# Fitting a nanobody to SsrA-binding protein

How does a binder grip a site where small alanines and a glycine lie among prolines, aromatic rings and positive charges? That is the problem posed by this patch of bacterial SsrA-binding protein, where loops and helical segments meet.

Target: MAAPVILNRKALHDYAILERYVGGLVLTGPEVKSLRAGAAHLQEAFCTFKEGELYLVNLYIAPYERAGYVEQAARRPRKVLLTRAELERLRGRLTQKGLTLIPLKLFFSERGWAKVELGLAEGKRKYDKRQALREREERREMERLQKRYRA

Starting nanobody: EVQLLESGGGLVQPGGSLRLSCAASGRTFSIYVMGWFRQAPGKGREFVATIFTRVGTAYYGDSVKGRFTISRDNSKNTAYLQMNSLRAEDTAVYYCAAMVVVESSLNNPEYYDYWGQGTQVTVSS

The predicted pose of the binder on its target:
């Protein structure tokens, strides 16, 4: 039986995805069991840096009732594992206003490791506004040059 | 490869109760989420309730919270919708639905992979 895939297609509706990354997701044993049962969702989840490390926040994983005394919240932050080069690139990219890093799907690798696909994303409303501003500035520049060269 | 069959609909007076069943057959091991939607004449499909079948966590639409309870019996591959304190606005065709690919928007009918034929629930005096 194949392990489930947890998708976030709403994110693709709300954002323009500029770059994609695949990282490891650090989970507890009970959380892995819930994820294998398909009991997770990515609504409102996003990534942020804390003290140099990348975390996926607001990820919901349903509690697994046979987990004993695990008191972790269903939406606790989870560490995301990427290469050092990928982390440094993302730190640089996320300094730009209007960019966020969001989860697009959760899945298990062929070897059974929990993985997350991340999208470096720009809100479609902010993306549209930025393009409109560039076009307005370019038009103003052209008009100024034309006035300078009138006979 | 998954078939869903609803049953338990019918005519009931306001304040009454009904229990709907949705029996799944075929590749039922692939089902991760089962849910109920309803459609009144001239309206789109409204989210009613959904359940992560393997862990039992459930979610409800605002209009039915506190009155409806979704549950499941995995030994029978069946989801149930217990409907209490029924109102005239609950009149609709109720559809069972299932996800084999889990989507994060559990209340969006577009993301459910399989659907039953529906069962009519009518609440009238």
């Amino acid at each position: 039986m194949a392990a489930p895939v947890i998708l976030n297609r709403k994110a693709l509706h709300d954002y323009a995805i500029l770059e994609r990354y695949v990282g490891g997701l650090v989970l507890t044993g009970p959380e892995v069991k819930s994820l294998r049962a398909g009991a997770a969702h990515l609504q409102e989840a996003f990534c942020t840096f804390k003290e140099g490390e990348l975390y996926l926040v607001n990820l919901y994983i349903a509690p697994y009732e046979r987990a004993g005394y695990v008191e972790q919240a269903a939406r606790r932050p989870r560490k995301v594992l990427l290469t050092r080069a990928e982390l440094e690139r993302l730190r640089g990219r996320l300094t730009q206003k209007g960019l966020t890093l969001i989860p697009l799907k959760l899945f298990f690798s062929e070897r059974g490791w929990a993985k997350v696909e991340l999208g470096l994303a720009e809100g479609k409303r902010k993306y549209d506004k930025r393009q409109a501003l560039r076009e307005r500035e370019e038009r103003r520049e052209m008009e100024r040059l034309q006035k300078r060269y009138r006979a | 490869e998954v078939q869903l069959l609803e049953s338990g609909g019918g005519l009931v007076q306001p304040g009454g109760s009904l229990r709907l069943s949705c029996a799944a057959s075929g590749r039922t091991f692939s089902i991760y989420v089962m849910g109920w939607f309803r459609q009144a004449p001239g309206k789109g499909r409204e989210f009613v309730a959904t359940i992560f079948t393997r862990v039992g966590t459930a979610y409800y639409g605002d209009s039915v919270k506190g009155r409806f309870t979704i549950s499941r019996d995995n030994s029978k591959n069946t989801a149930y919708l217990q409907m209490n304190s029924l109102r005239a606005e609950d009149t609709a065709v109720y559809y069972c639905a299932a996800m084999v690919v889990v989507e994060s928007s559990l209340n969006n009918p577009e993301y459910y992979d399989y659907w039953g034929q529906g069962t009519q629930v009518t609440v009238s005096s």

All structures and binding outcomes here come from computation, and none has been measured. Residues are numbered sequentially along each chain, without an antibody numbering scheme. Every mutation is in the nanobody, and each variant is built from and compared with the current lead, initially the starting design.

## CDR1 and its neighbouring loops

What does T57->S do in CDR2?

Result: The variant performs on a par with the current lead in silico and is not kept. Threonine only grazes target Y60 and A62, and serine does likewise while also brushing P63. The lost methyl group seems to matter little here.

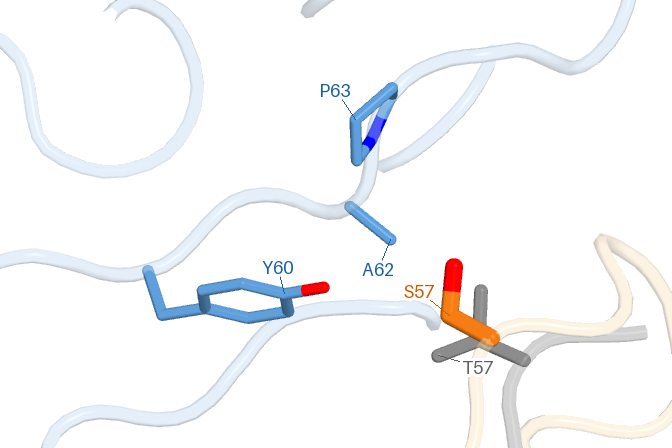
T57->S near target Y60, A62 and P63, with the old side chain gray, the new one orange and target residues blue, as in all close-ups. Here and below, any dashes link polar atoms that lie close in one sampled model; a bond that most other predictions lack is treated as absent in the text.

How does Y32->L fare in CDR1?

Result: It underperforms by a wide margin in silico. Binder Y32 lies against target P4, A37 and G38 and hydrogen-bonds to the backbone of A2. Leucine offers neither a flat ring nor a hydroxyl, and no reliable binding pose emerges.

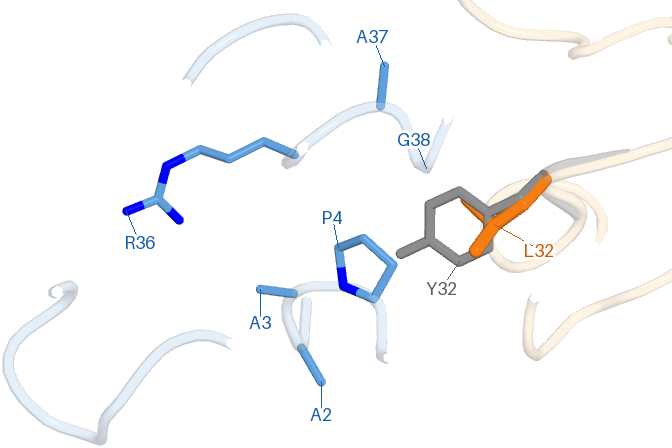
Y32->L laid onto the earlier pose, near target A2, P4, A37 and G38.

What follows from S105->V in CDR3?

Result: In silico, the variant underperforms heavily. Serine just brushes target K10 and Q43, whereas valine packs against K10. Binder V102 also gains contact with target G38, and binder S104 with Q43. These gains do not explain the decline, though a branched, nonpolar group may suit these polar surroundings poorly.

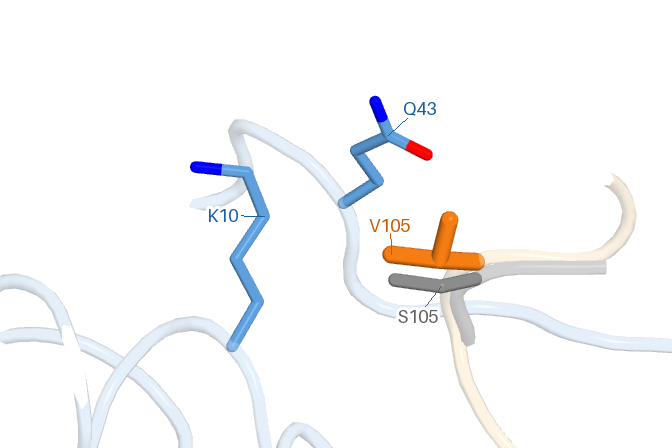
S105->V beside target K10 and Q43.

How does Y32->D compare?

Result: This variant greatly underperforms in silico, and its placement on the target is uncertain. Aspartate can accept hydrogen bonds, but it is short and charged, probably a poor replacement for a ring covering target P4, A37 and G38.

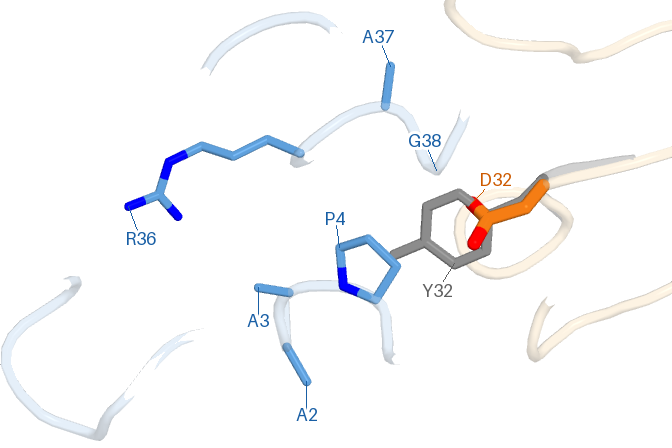
Y32->D laid onto the earlier pose, near target A2, P4, A37 and G38.

What happens with F29->L + Y32->L, both in CDR1?

Result: The pair underperforms severely in silico. Binder position 29 loses its contact with target M1, and L32 retains only P4. The pose shifts, adding contacts with target G38, H41 and A62 but costing binder S104 its packing on H41 and its side-chain hydrogen bonds to the L7 and L42 backbone. Y32->L is damaging alone, so F29->L need not be responsible.

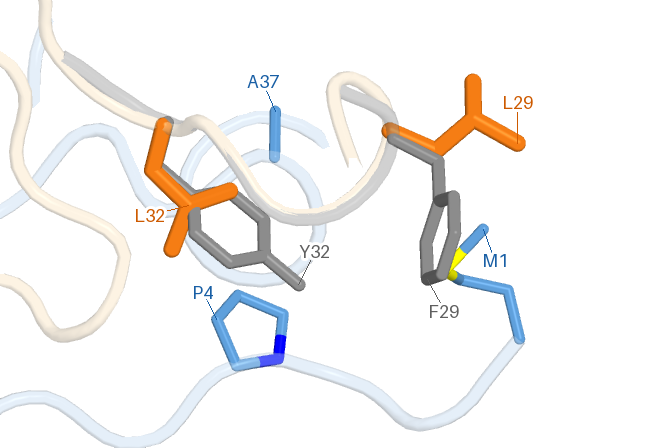
F29->L + Y32->L near target M1, P4 and A37, with the old binder laid onto the new pose.

What is the effect of F52->V in CDR2?

Result: The variant underperforms sharply in silico and yields no dependable pose. Binder F52 covers target G38 and A39. Such small residues leave the backbone accessible to a broad ring, and valine is probably too short to reach it.

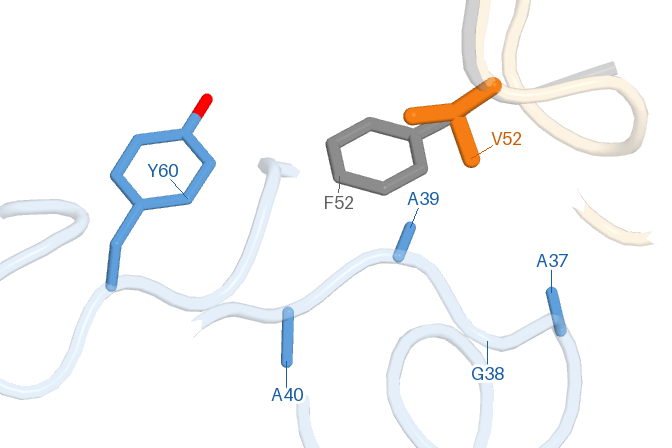
F52->V laid onto the earlier pose, near target G38, A39 and Y60.

Where does Y32->K leave the design?

Result: It underperforms the current lead by far in silico, again without a trustworthy pose. Lysine has length but no flat face to lay on target P4 and A37. With nonpolar, acidic and basic replacements all losing, tyrosine's ring, perhaps aided by its hydroxyl, appears important.

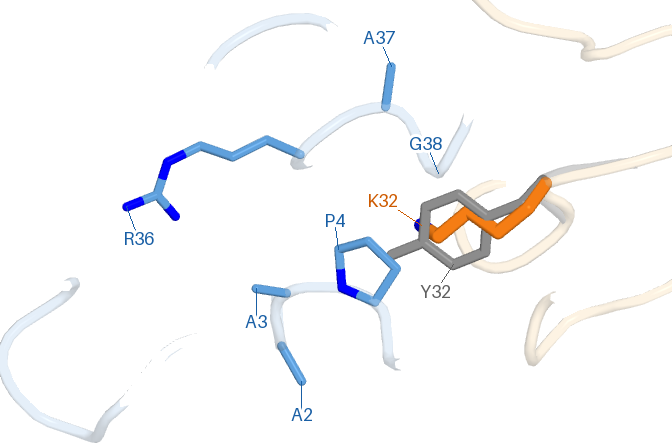
Y32->K laid onto the earlier pose, near target A2, P4, A37 and G38.

## CDR2 and CDR3

What does R54->I do in CDR2?

Result: It underperforms in silico. Arginine and isoleucine both pack against target A37, so the contacts leave the difference unexplained. A long, flexible chain with a charged tip may fit better than a short, branched one.

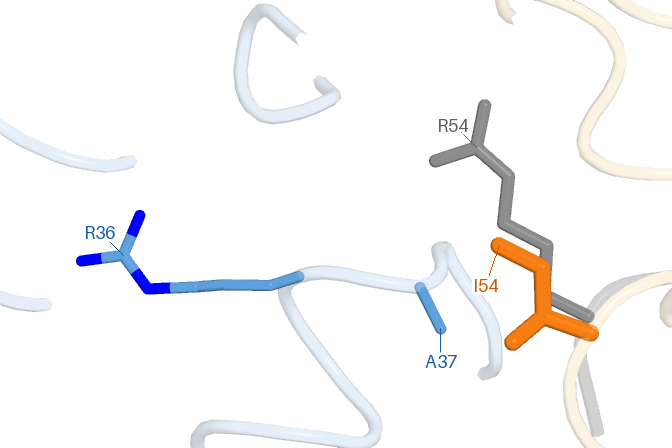
R54->I beside target R36 and A37.

How does V102->W + E103->N fare in CDR3?

Result: In silico, the combination underperforms drastically, with no reliable pose. In the current lead, binder V102 packs on target I6 and pairs backbone to backbone with L7, while binder E103 forms a salt bridge with target R9. Tryptophan may crowd the pairing and asparagine removes the charge, but their effects cannot be separated.

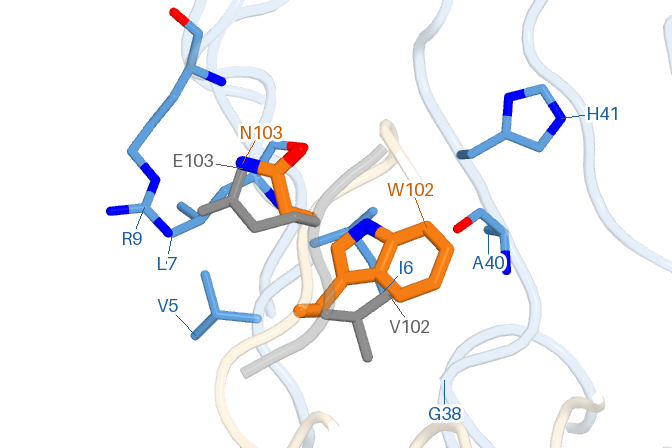
V102->W + E103->N laid onto the earlier pose, near target I6, L7 and R9.

What comes of F52->Y + L106->F, spanning CDR2 and CDR3?

Result: The variant outperforms in silico and becomes the current lead, carrying both mutations forward. Binder Y52 preserves ring contact with target G38 and A39. Binder F106 packs against target H41, which leucine hardly reached, and the backbone of binder S104 gains a hydrogen bond to target Q43. A ring against histidine is a plausible benefit, but neither mutation is tested alone.

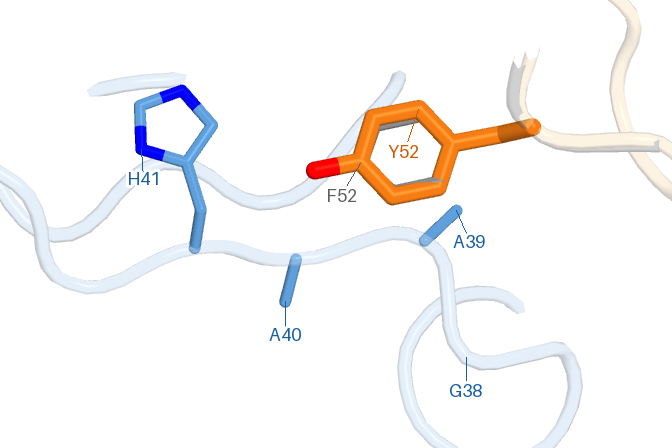
F52->Y near target G38, A39 and H41, with the old binder laid onto the new pose.

What about R54->K?

Result: It roughly matches the current lead in silico, so arginine stays. Lysine maintains the contact with target A37. Taken with the isoleucine variant, this suggests that length or positive charge matters more than arginine's particular tip.

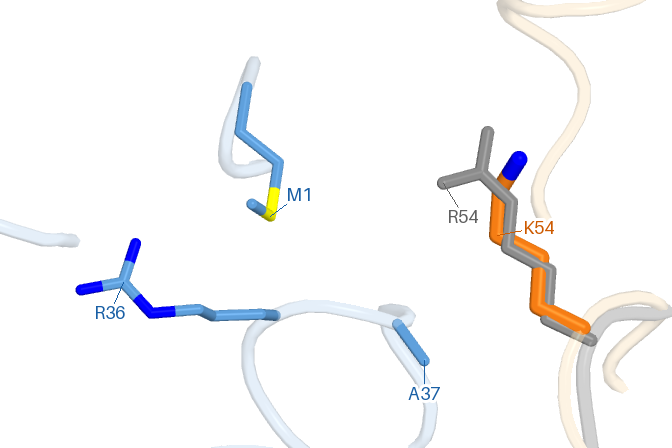
R54->K near target M1, R36 and A37.

How does S104->P in CDR3 turn out?

Result: The variant underperforms dramatically in silico and cannot be placed with confidence. Binder S104 pairs with the backbone of target L7, and its hydroxyl bonds to the backbone at L7 and L42. Proline lacks both that hydroxyl and a backbone NH, and it constrains the loop, so it probably dismantles this network.

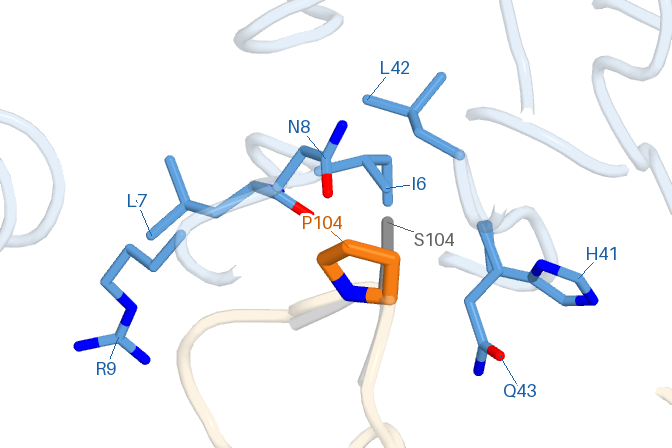
S104->P laid onto the earlier pose, near target L7, H41, L42 and Q43.

What is the outcome of Y59->H in CDR2?

Result: It outperforms in silico, and H59 is carried into the current lead. Tyrosine's hydrogen bond to target H41 gives way to histidine packing on target Y60. Binder V55 and T57 gain contact with target Y64 and A62 respectively, while binder Y52 and V101 lose target G38 and L7. The smaller ring may let CDR2 settle closer to the target's Y60–Y64 loop.

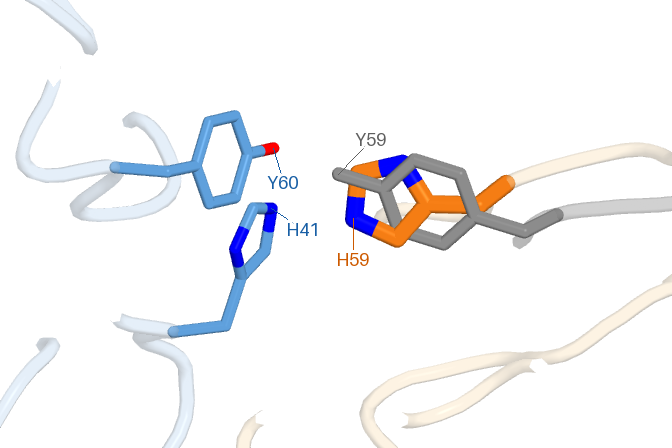
Y59->H beside target H41 and Y60.

How does E103->D compare in CDR3?

Result: Aspartate outperforms glutamate in silico, and this variant takes over as the current lead. Both pack on target L7 and R9, hydrogen-bond to the R9 backbone and form a salt bridge with its side chain. Binder H59 additionally meets target H41. The shorter acid may hold the same interactions with less flexibility, though the contacts alone do not establish why it wins.

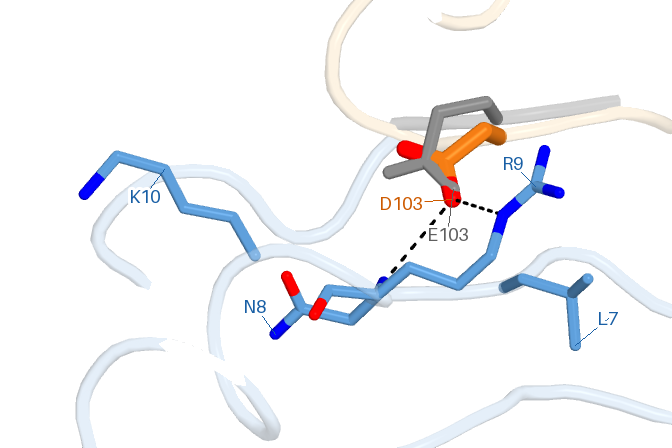
E103->D beside target L7, N8, R9 and K10.

## The rim and centre of the interface

What does F29->S + S105->D do across CDR1 and CDR3?

Result: The pair runs about level with the current lead in silico and is not adopted. Binder F29 by now has no steady contact, and serine merely grazes target M1. Binder D105, like serine, only brushes target K10 and Q43, forming no salt bridge. Binder H59, V102 and N107 lose their respective contacts with target H41, P4 and Q43, at little apparent cost.

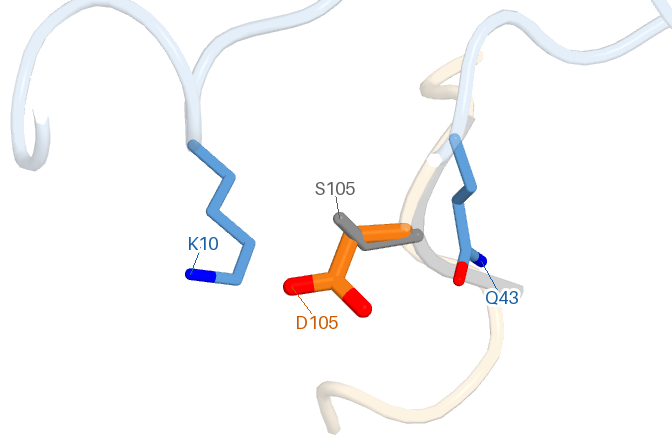
S105->D beside target K10 and Q43.

And F29->S alone?

Result: Performance is essentially unchanged in silico, and the current lead stands. Neither side chain touches the target steadily, although binder H59 loses contact with target H41. The ring at position 29 looks dispensable, and the similar outcome with S105->D added suggests that aspartate is tolerated at 105.

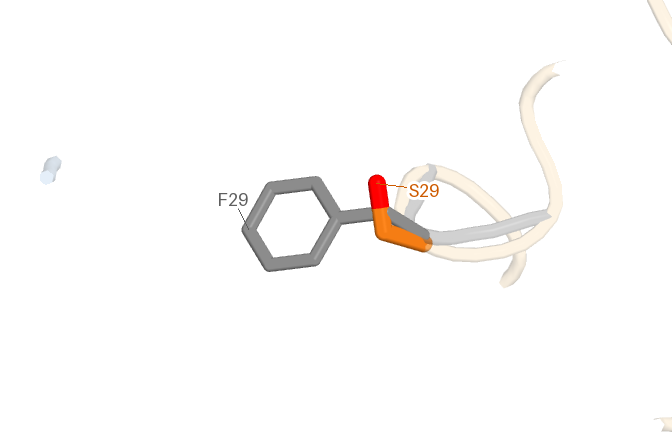
F29->S with the old binder laid onto the new pose and no target residue close enough to draw.

What happens with Y52->W + V55->G in CDR2?

Result: This variant underperforms substantially in silico. Binder W52 keeps target A39 and adds a hydrogen bond to the G38 backbone, but loses Y60. Glycine gives up valine's packing on target A39 and Y64, and binder H59 loses target H41. Either an oversized ring or the missing valine could be responsible.

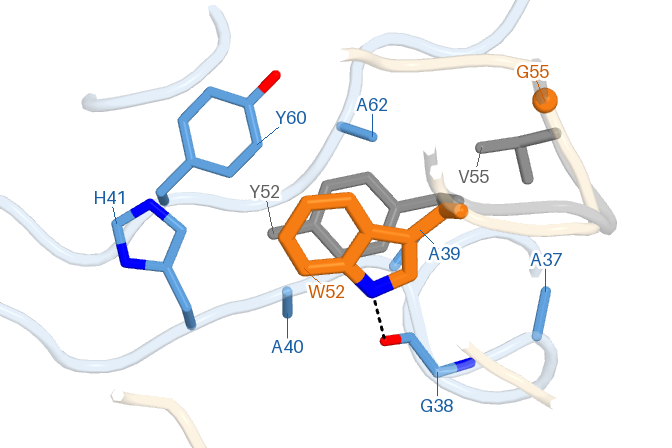
Y52->W + V55->G near target G38, A39, H41 and Y60.

How does S104->A fare?

Result: In silico, it underperforms by a large margin. Alanine retains the backbone pairing with target L7 and packs on N8, H41 and L42, but the hydroxyl's bonds to L7 and L42 vanish, as does the backbone bond to Q43. Binder H59, V102 and N107 also lose contacts. Since proline loses too, the hydroxyl probably anchors this loop.

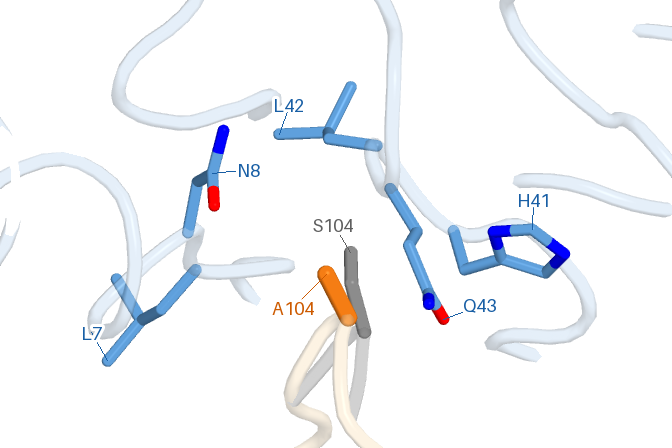
S104->A near target L7, H41, L42 and Q43, with the old binder laid onto the new pose.

## What this target wants

The best design carries F52->Y + Y59->H + E103->D + L106->F. It far outperforms the starting nanobody in silico, and its interface is predicted with confidence.

Final nanobody: EVQLLESGGGLVQPGGSLRLSCAASGRTFSIYVMGWFRQAPGKGREFVATIYTRVGTAHYGDSVKGRFTISRDNSKNTAYLQMNSLRAEDTAVYYCAAMVVVDSSFNNPEYYDYWGQGTQVTVSS

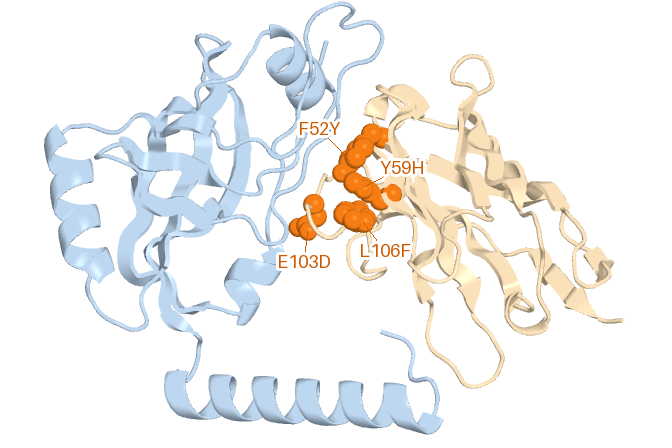
The final complex, with the target pale blue, the binder pale orange and the side chains that differ from the start as orange spheres.

The predictions favor a CDR3 that pairs with the backbone of target L7 through binder V102 and S104. Serine at 104 also bonds to the backbone of target L42, and an acid at 103, preferably aspartate, meets target R9. Binder F106 covers target H41 and Q43, although its benefit is seen only together with Y52.

In the other loops, the predictions favor tyrosine at 32 over target P4 and A37, tyrosine or phenylalanine at 52 over A39, and histidine at 59 against H41 and Y60. Arginine or lysine suits 54, and binder V55 supplies packing against target A39 and Y64. Positions 29 and 57 tolerate serine.

The modelled outcomes argue against removing the rings at 32 and 52, losing the hydroxyl at 104, or placing branched, nonpolar residues at 54 and 105. They also disfavor V102->W + E103->N and Y52->W + V55->G, each tested only as a pair.